# Reshaping a minibinder for a DUF1858 protein

We start with a helical minibinder of 68 residues, seated against a DUF1858 domain-containing protein from Schleiferilactobacillus.

Target: MIQIKATTPVYDLVHAHPDIVGIMVDIGFTRIADPAVLNTVGHFVDLRKGARLMQISLAKVKQDFAKAGYEVVDNDQ

Starting design: SDYKELGKGLKEVFDEPDDMEEFKEKLAKVLIDYPEYKDIQENVMSMTSNQVLKVSAMLLLEVKRRTQ

Modelled complex:
């Protein structure tokens, strides 16, 4: 599995792994598919923060990323 | 207008709120000191999540333009 950090900016995640856009949209982060949002807001949000703002379980985010071959590392409180 | 300070306020709007309604409230508060964004400030609470994210993107682009 490929490791990604829950605290890496979404902009960086998507540019390292373009298939993450589709994974995030399927989870419920539908606005990240808009390039104007990704290229601005994507610098200021990560998976932990996005999950909090959209009230999506970080555990569900981790499960859905794991199904796609990504291990979400969240090593902080 | 102090666009460097606007950029700091926008970062806090992304860091602090627990939901979209709180996000909107914080954004409106940040814009109180920016008359050029009065229409956004007055209308943000009635915007959809899509509109709020598009406005946030536009504001962030303007901060980048004015501070670089």
């Amino acid at each position: 599995m490929i490791q990604i950090k829950a605290t890496t900016p979404v902009y960086d995640l998507v540019h390292a792994h373009p298939d993450i856009v589709g994974i995030m949209v399927d989870i419920g982060f539908t606005r990240i598919a808009d390039p104007a949002v990704l290229n601005t807001v994507g610098h200021f949000v990560d998976l932990r923060k996005g999950a909090r703002l959209m009230q999506i379980s970080l555990a569900k985010v981790k499960q859905d990323f794991a199904k796609a071959g990504y291990e979400v590392v969240d090593n902080d409180q | 207008s102090d666009y460097k300070e606007l950029g700091k306020g926008l970062k806090e709007v992304f860091d602090e709120p627990d939901d979209m309604e709180e996000f909107k409230e914080k954004l409106a508060k940040v814009l109180i000191d920016y008359p050029e964004y009065k229409d956004i400030q007055e209308n943000v609470m009635s915007m959809t999540s899509n509109q709020v994210l598009k406005v946030s993107a536009m504001l962030l682009l303007e901060v980048k333009r004015r501070t670089q």

The binder's first helix rests on target Val41, Phe44 and Val45 and reaches Lys49 and Arg52. Its second helix meets target Leu53, and its fourth runs across target Arg31, Thr40, Val41 and Phe44. All structures and binding changes here come from computer prediction, not measurement.

## F14I

Binder Phe14, nestled against target Val41, Phe44 and Val45, becomes isoleucine. The candidate comes out far behind in the prediction, with no reliable placement on the target. Isoleucine is hydrophobic too, so this patch probably needs the ring's reach and breadth.

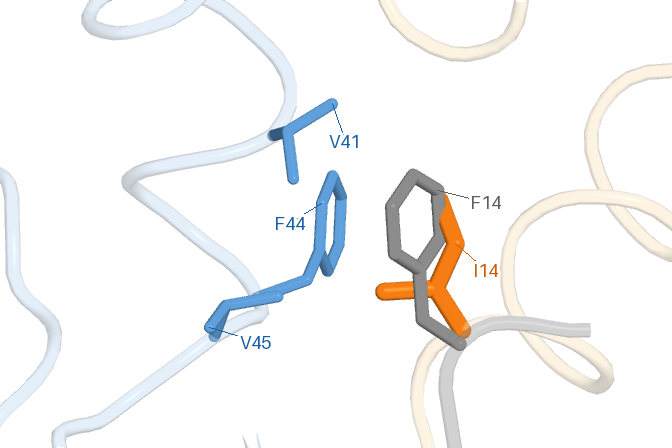
F14I beside target Val41, Phe44 and Val45, with the old side chain gray, the new one orange and target residues blue. Each close-up shows one of several predicted models, with close polar atoms joined by dashes; the discussion ignores those that don't recur across predictions.

## D19Y

Binder Asp19, a loop residue that grazes target Leu53 and Gln55, becomes tyrosine. The predicted loss is large. No convincing complex forms, perhaps because a bulky ring crowds this edge of the interface.

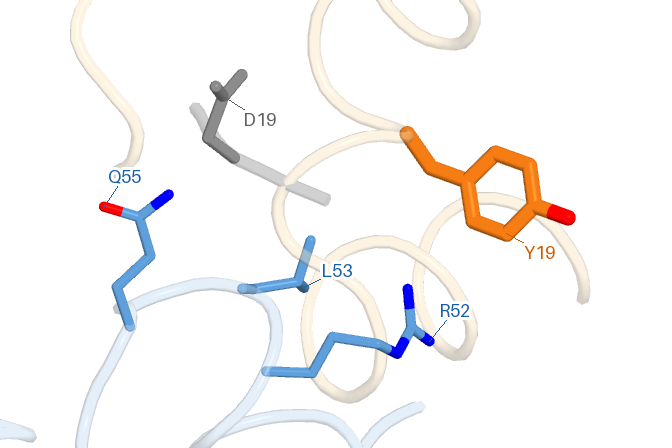
D19Y laid onto the earlier design's pose, near target Arg52, Leu53 and Gln55.

## L53H

Now take the binder's own Leu53, which leans on target Arg31 from the fourth helix. Histidine here underperforms badly in silico, and the binder's position becomes uncertain. Leucine may suit the hydrocarbon stem of arginine better than a polar ring does.

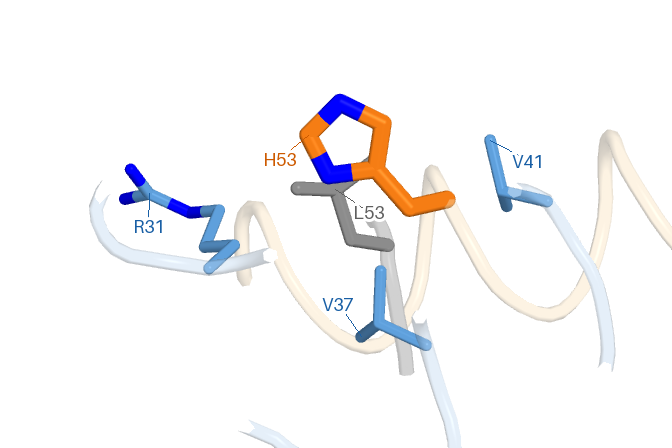
L53H with target Arg31, Val37 and Val41.

## A57K

One turn along, binder Ala57 touches target Thr40. Making it lysine is predicted to impair binding severely. The binder finds no dependable seat, plausibly because a long, charged chain is hard to bury here.

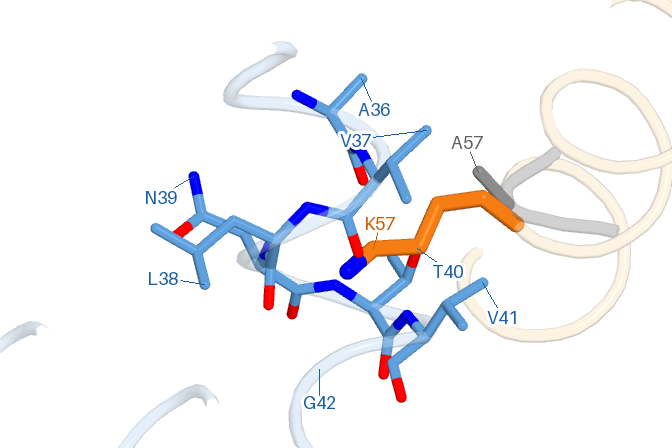
A57K superimposed on the earlier design's pose, along target Ala36 through Gly42.

## A57I

Suppose the same alanine, facing target Thr40, becomes isoleucine. This candidate falls far behind in the prediction and lacks a trustworthy pose. Since isoleucine is neutral, charge alone seems not to be the trouble.

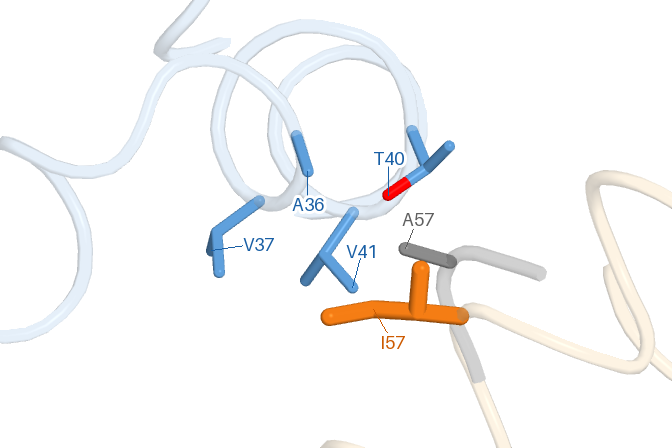
A57I among target Ala36, Val37, Thr40 and Val41.

## A57L

Leucine, which suits helices better than isoleucine, now replaces binder Ala57 opposite target Thr40. We get a heavy predicted loss and no clear docking arrangement. The likeliest common cause is too little room.

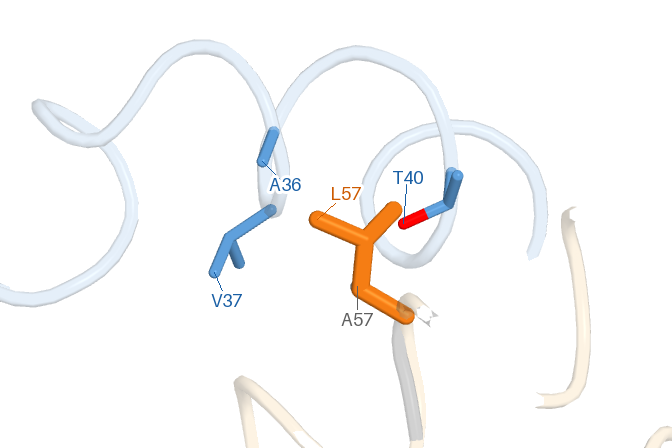
A57L laid over the earlier design's pose, beside target Ala36, Val37 and Thr40.

## D19S+F23V

Here binder Asp19, skimming target Leu53 and Gln55, becomes serine, while second-helix Phe23, against target Leu53, becomes valine. The pair comes out ahead in the prediction and gives the best design so far.

Val23 keeps the contact with target Leu53, and Ser19 brushes it. Binder Pro17 now meets that leucine too, and Ala57 reaches target Ala36, although Phe14 leaves target Val45 and Asp15 loses its salt bridge to target Lys49. Smaller side chains may let the binder resettle, but we cannot credit either edit alone.

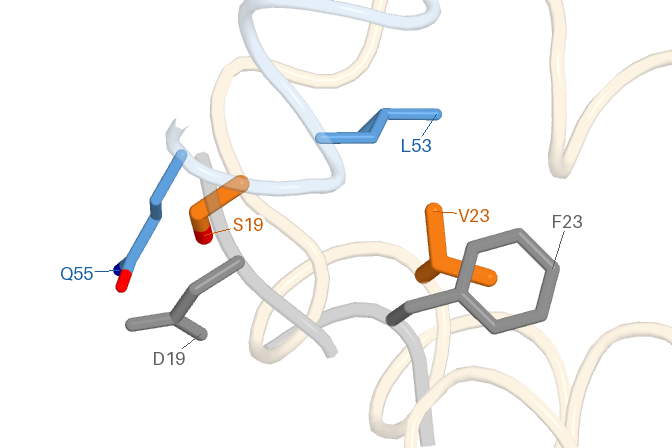
D19S+F23V near target Leu53 and Gln55.

## L60Y

On that background, fourth-helix Leu60, lying against target Thr40 and Phe44, becomes tyrosine. Predicted binding is sharply impaired. The ring touches the same residues, so the contacts don't explain why; its bulk or hydroxyl may fit poorly.

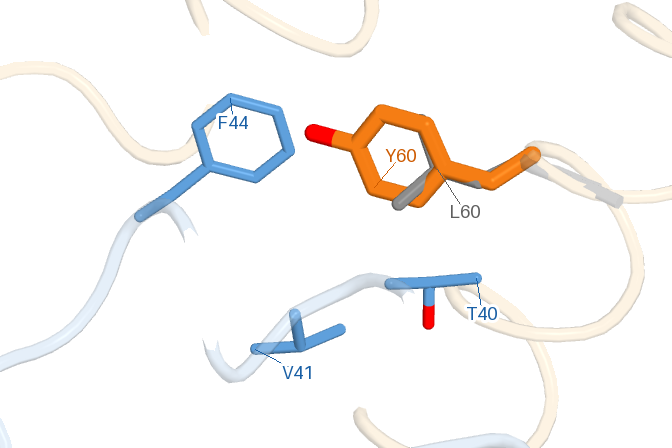
L60Y with target Thr40, Val41 and Phe44.

## D15T

Binder Asp15, in the first helix, now has no lasting partner on the target. Threonine outperforms it in silico, and we keep the edit.

Thr15 rests on target Phe44 and makes a backbone hydrogen bond to Lys49. That lysine also gains a backbone hydrogen bond with binder Pro17 and a salt bridge with binder Asp18. Phe14 recovers target Val45, while Pro17 lets go of target Arg52 and Leu53. Threonine's methyl group probably suits the aromatic neighbour better than a carboxylate does.

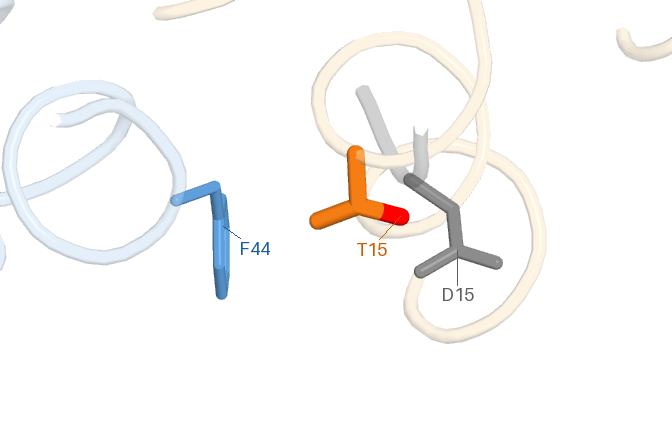
D15T beside target Phe44.

## V23I

Binder Val23, by now only glancing off target Leu53, grows to isoleucine. The result is a predicted loss. Ile23 sits more fully against the leucine, but binder Asp18 loses its salt bridge to target Lys49. The added bulk may shift the nearby loop.

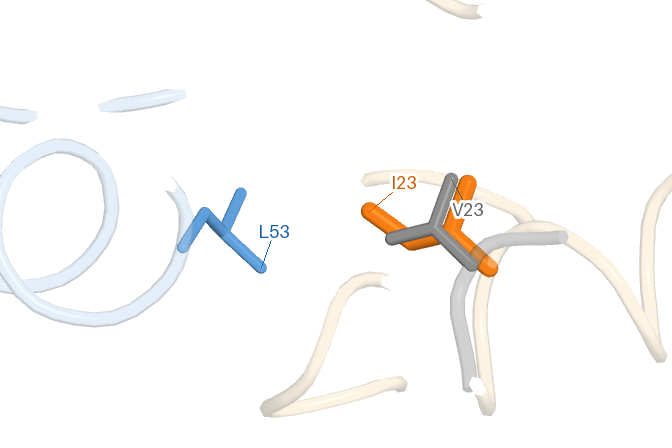
V23I beside target Leu53.

## D18Y+S49F

In the binder's loop, Asp18 forms salt bridges with target Lys49 and Arg52; in its fourth helix, Ser49 touches target Met54. They become tyrosine and phenylalanine, respectively. The candidate lands far behind the best design so far in the prediction.

Phe49 contacts target Phe29, Leu53 and Met54, but Tyr18 merely skims target Arg52 and Leu53. Binder Pro17 loses its backbone bond to target Lys49, and binder Lys54 approaches the similarly positive target Arg31. Lost salt bridges may outweigh the added packing, though neither edit is tested alone.

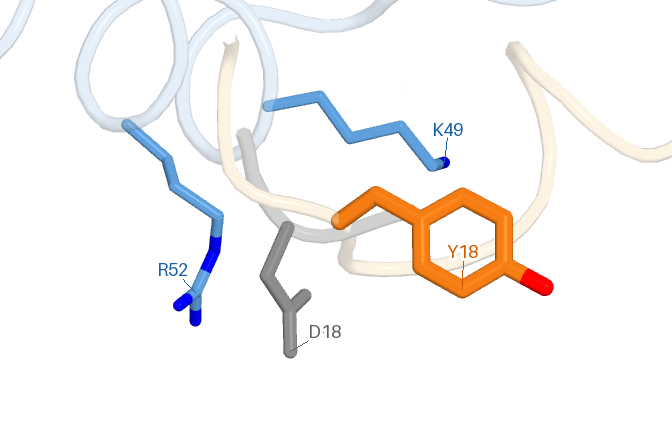
D18Y with target Lys49 and Arg52.

## L60Q

We return to binder Leu60, against target Thr40 and Phe44, and try glutamine. It greatly underperforms in silico. Gln60 retains the threonine contact but loses the phenylalanine. Taken with tyrosine, this suggests a site for a wholly nonpolar side chain of leucine's size.

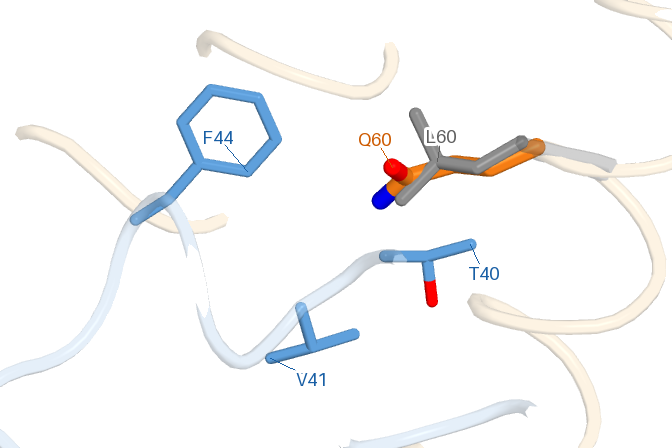
L60Q with target Thr40, Val41 and Phe44.

## K54D

Binder Lys54, on the fourth helix, makes no consistent target contact. Reversing its charge with aspartate is predicted to improve binding, and the edit carries forward.

Asp54 lies against target Arg31 and forms a salt bridge, which apparently outweighs having the negative target Asp34 nearby. Binder Phe14 trades target Val45 for Phe44 and gains a backbone bond to target Lys49. Binder Pro17 swaps its backbone bond to that lysine for packing, and Asp18 loses its bridge to it.

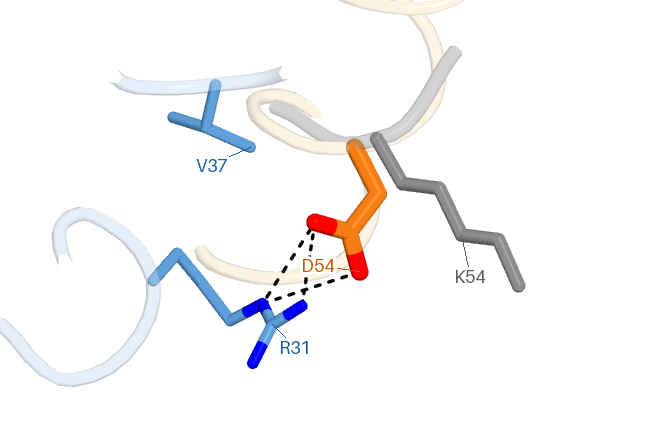
K54D near target Arg31 and Val37.

## N50D

One turn earlier, binder Asn50 hydrogen-bonds to target Thr30 and touches Arg31. Changing it to aspartate leaves predicted binding about level, so asparagine stays. Asp50 still touches the arginine, but drops the hydrogen bond and forms no salt bridge. General charge attraction may offset the lost bond.

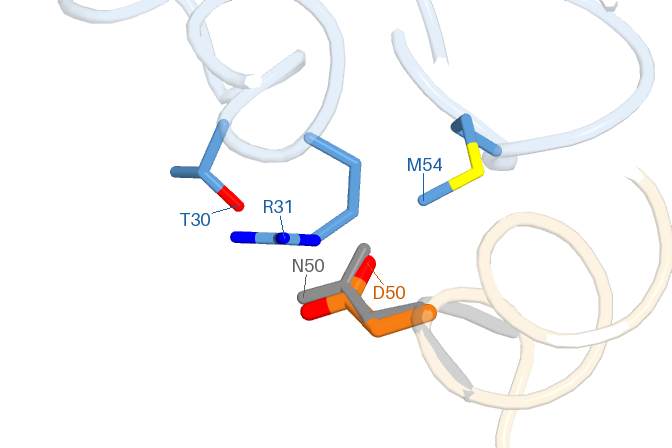
N50D with target Thr30, Arg31 and Met54.

## A57Y

Binder Ala57, which now rests on target Val37, becomes tyrosine. A steep predicted loss follows, with no credible bound arrangement. Even after the interface has shifted, this position appears too tight for a large side chain.

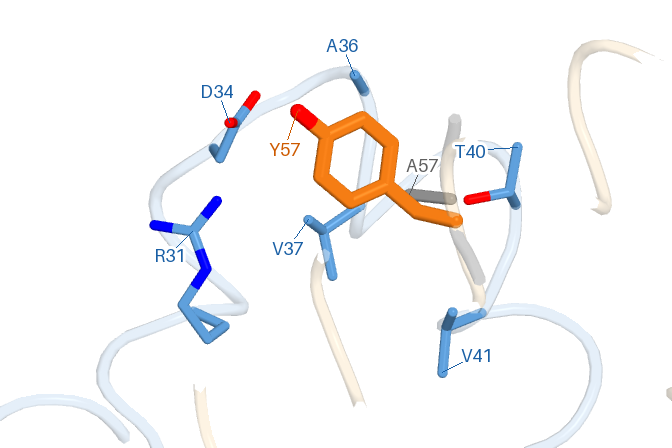
A57Y among target Arg31, Asp34, Ala36, Val37, Thr40 and Val41.

## P17A

In the loop, binder Pro17 touches target Lys49 and Leu53 and has a backbone hydrogen bond to Arg52. Replacing it with alanine brings a predicted gain, which we keep.

Ala17 makes its backbone bond to target Lys49 instead, and binder Asp18 regains salt bridges to both Lys49 and Arg52. Binder Phe14 moves from target Phe44 back to Val45. Removing proline's rigid ring may let the loop align with those positive charges.

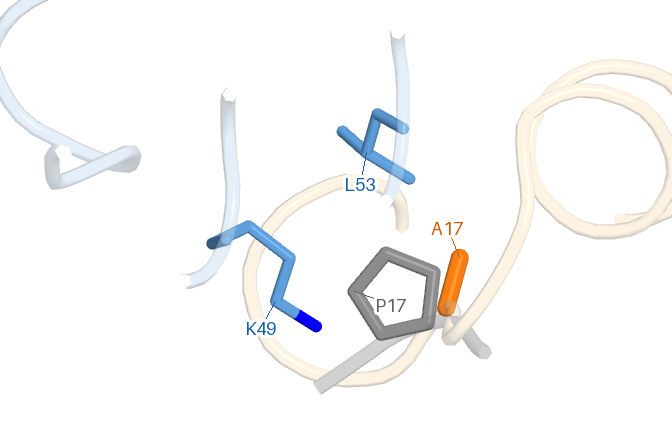
P17A beside target Lys49 and Leu53.

## D15T+P17A+D19S+F23V+K54D

Together these edits give the best design overall, far ahead of the start in the prediction and with a confidently modelled interface.

Its sequence: SDYKELGKGLKEVFTEADSMEEVKEKLAKVLIDYPEYKDIQENVMSMTSNQVLDVSAMLLLEVKRRTQ

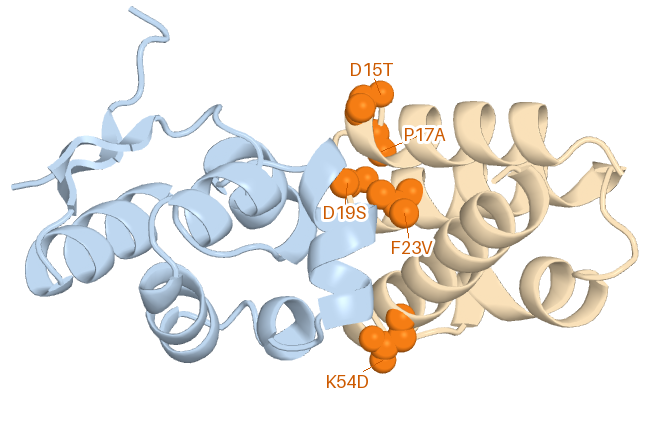
The whole complex, with the target pale blue, the binder pale orange and side chains that differ from the start as orange spheres.

So what does this target want? The predictions favor nonpolar cover for its hydrophobic patch: an aromatic binder Phe14 on target Val41 and Val45, and an aliphatic Leu60 on target Thr40, Val41 and Phe44. Binder Lys11 and Leu61 flank these, though neither is varied. Target Arg31 is best met by binder Leu53 for packing and an acidic Asp54 for charge.

Around target Lys49 and Arg52, the predictions favor binder Thr15 and Ala17 making backbone hydrogen bonds, with Asp18 supplying salt bridges. Near target Leu53, they favor the compact pairing of binder Ser19 and Val23.

They argue against enlarging binder Ala57, putting tyrosine at position 19, adding polar groups at positions 53 or 60, or buying extra packing at the cost of the loop's salt bridges.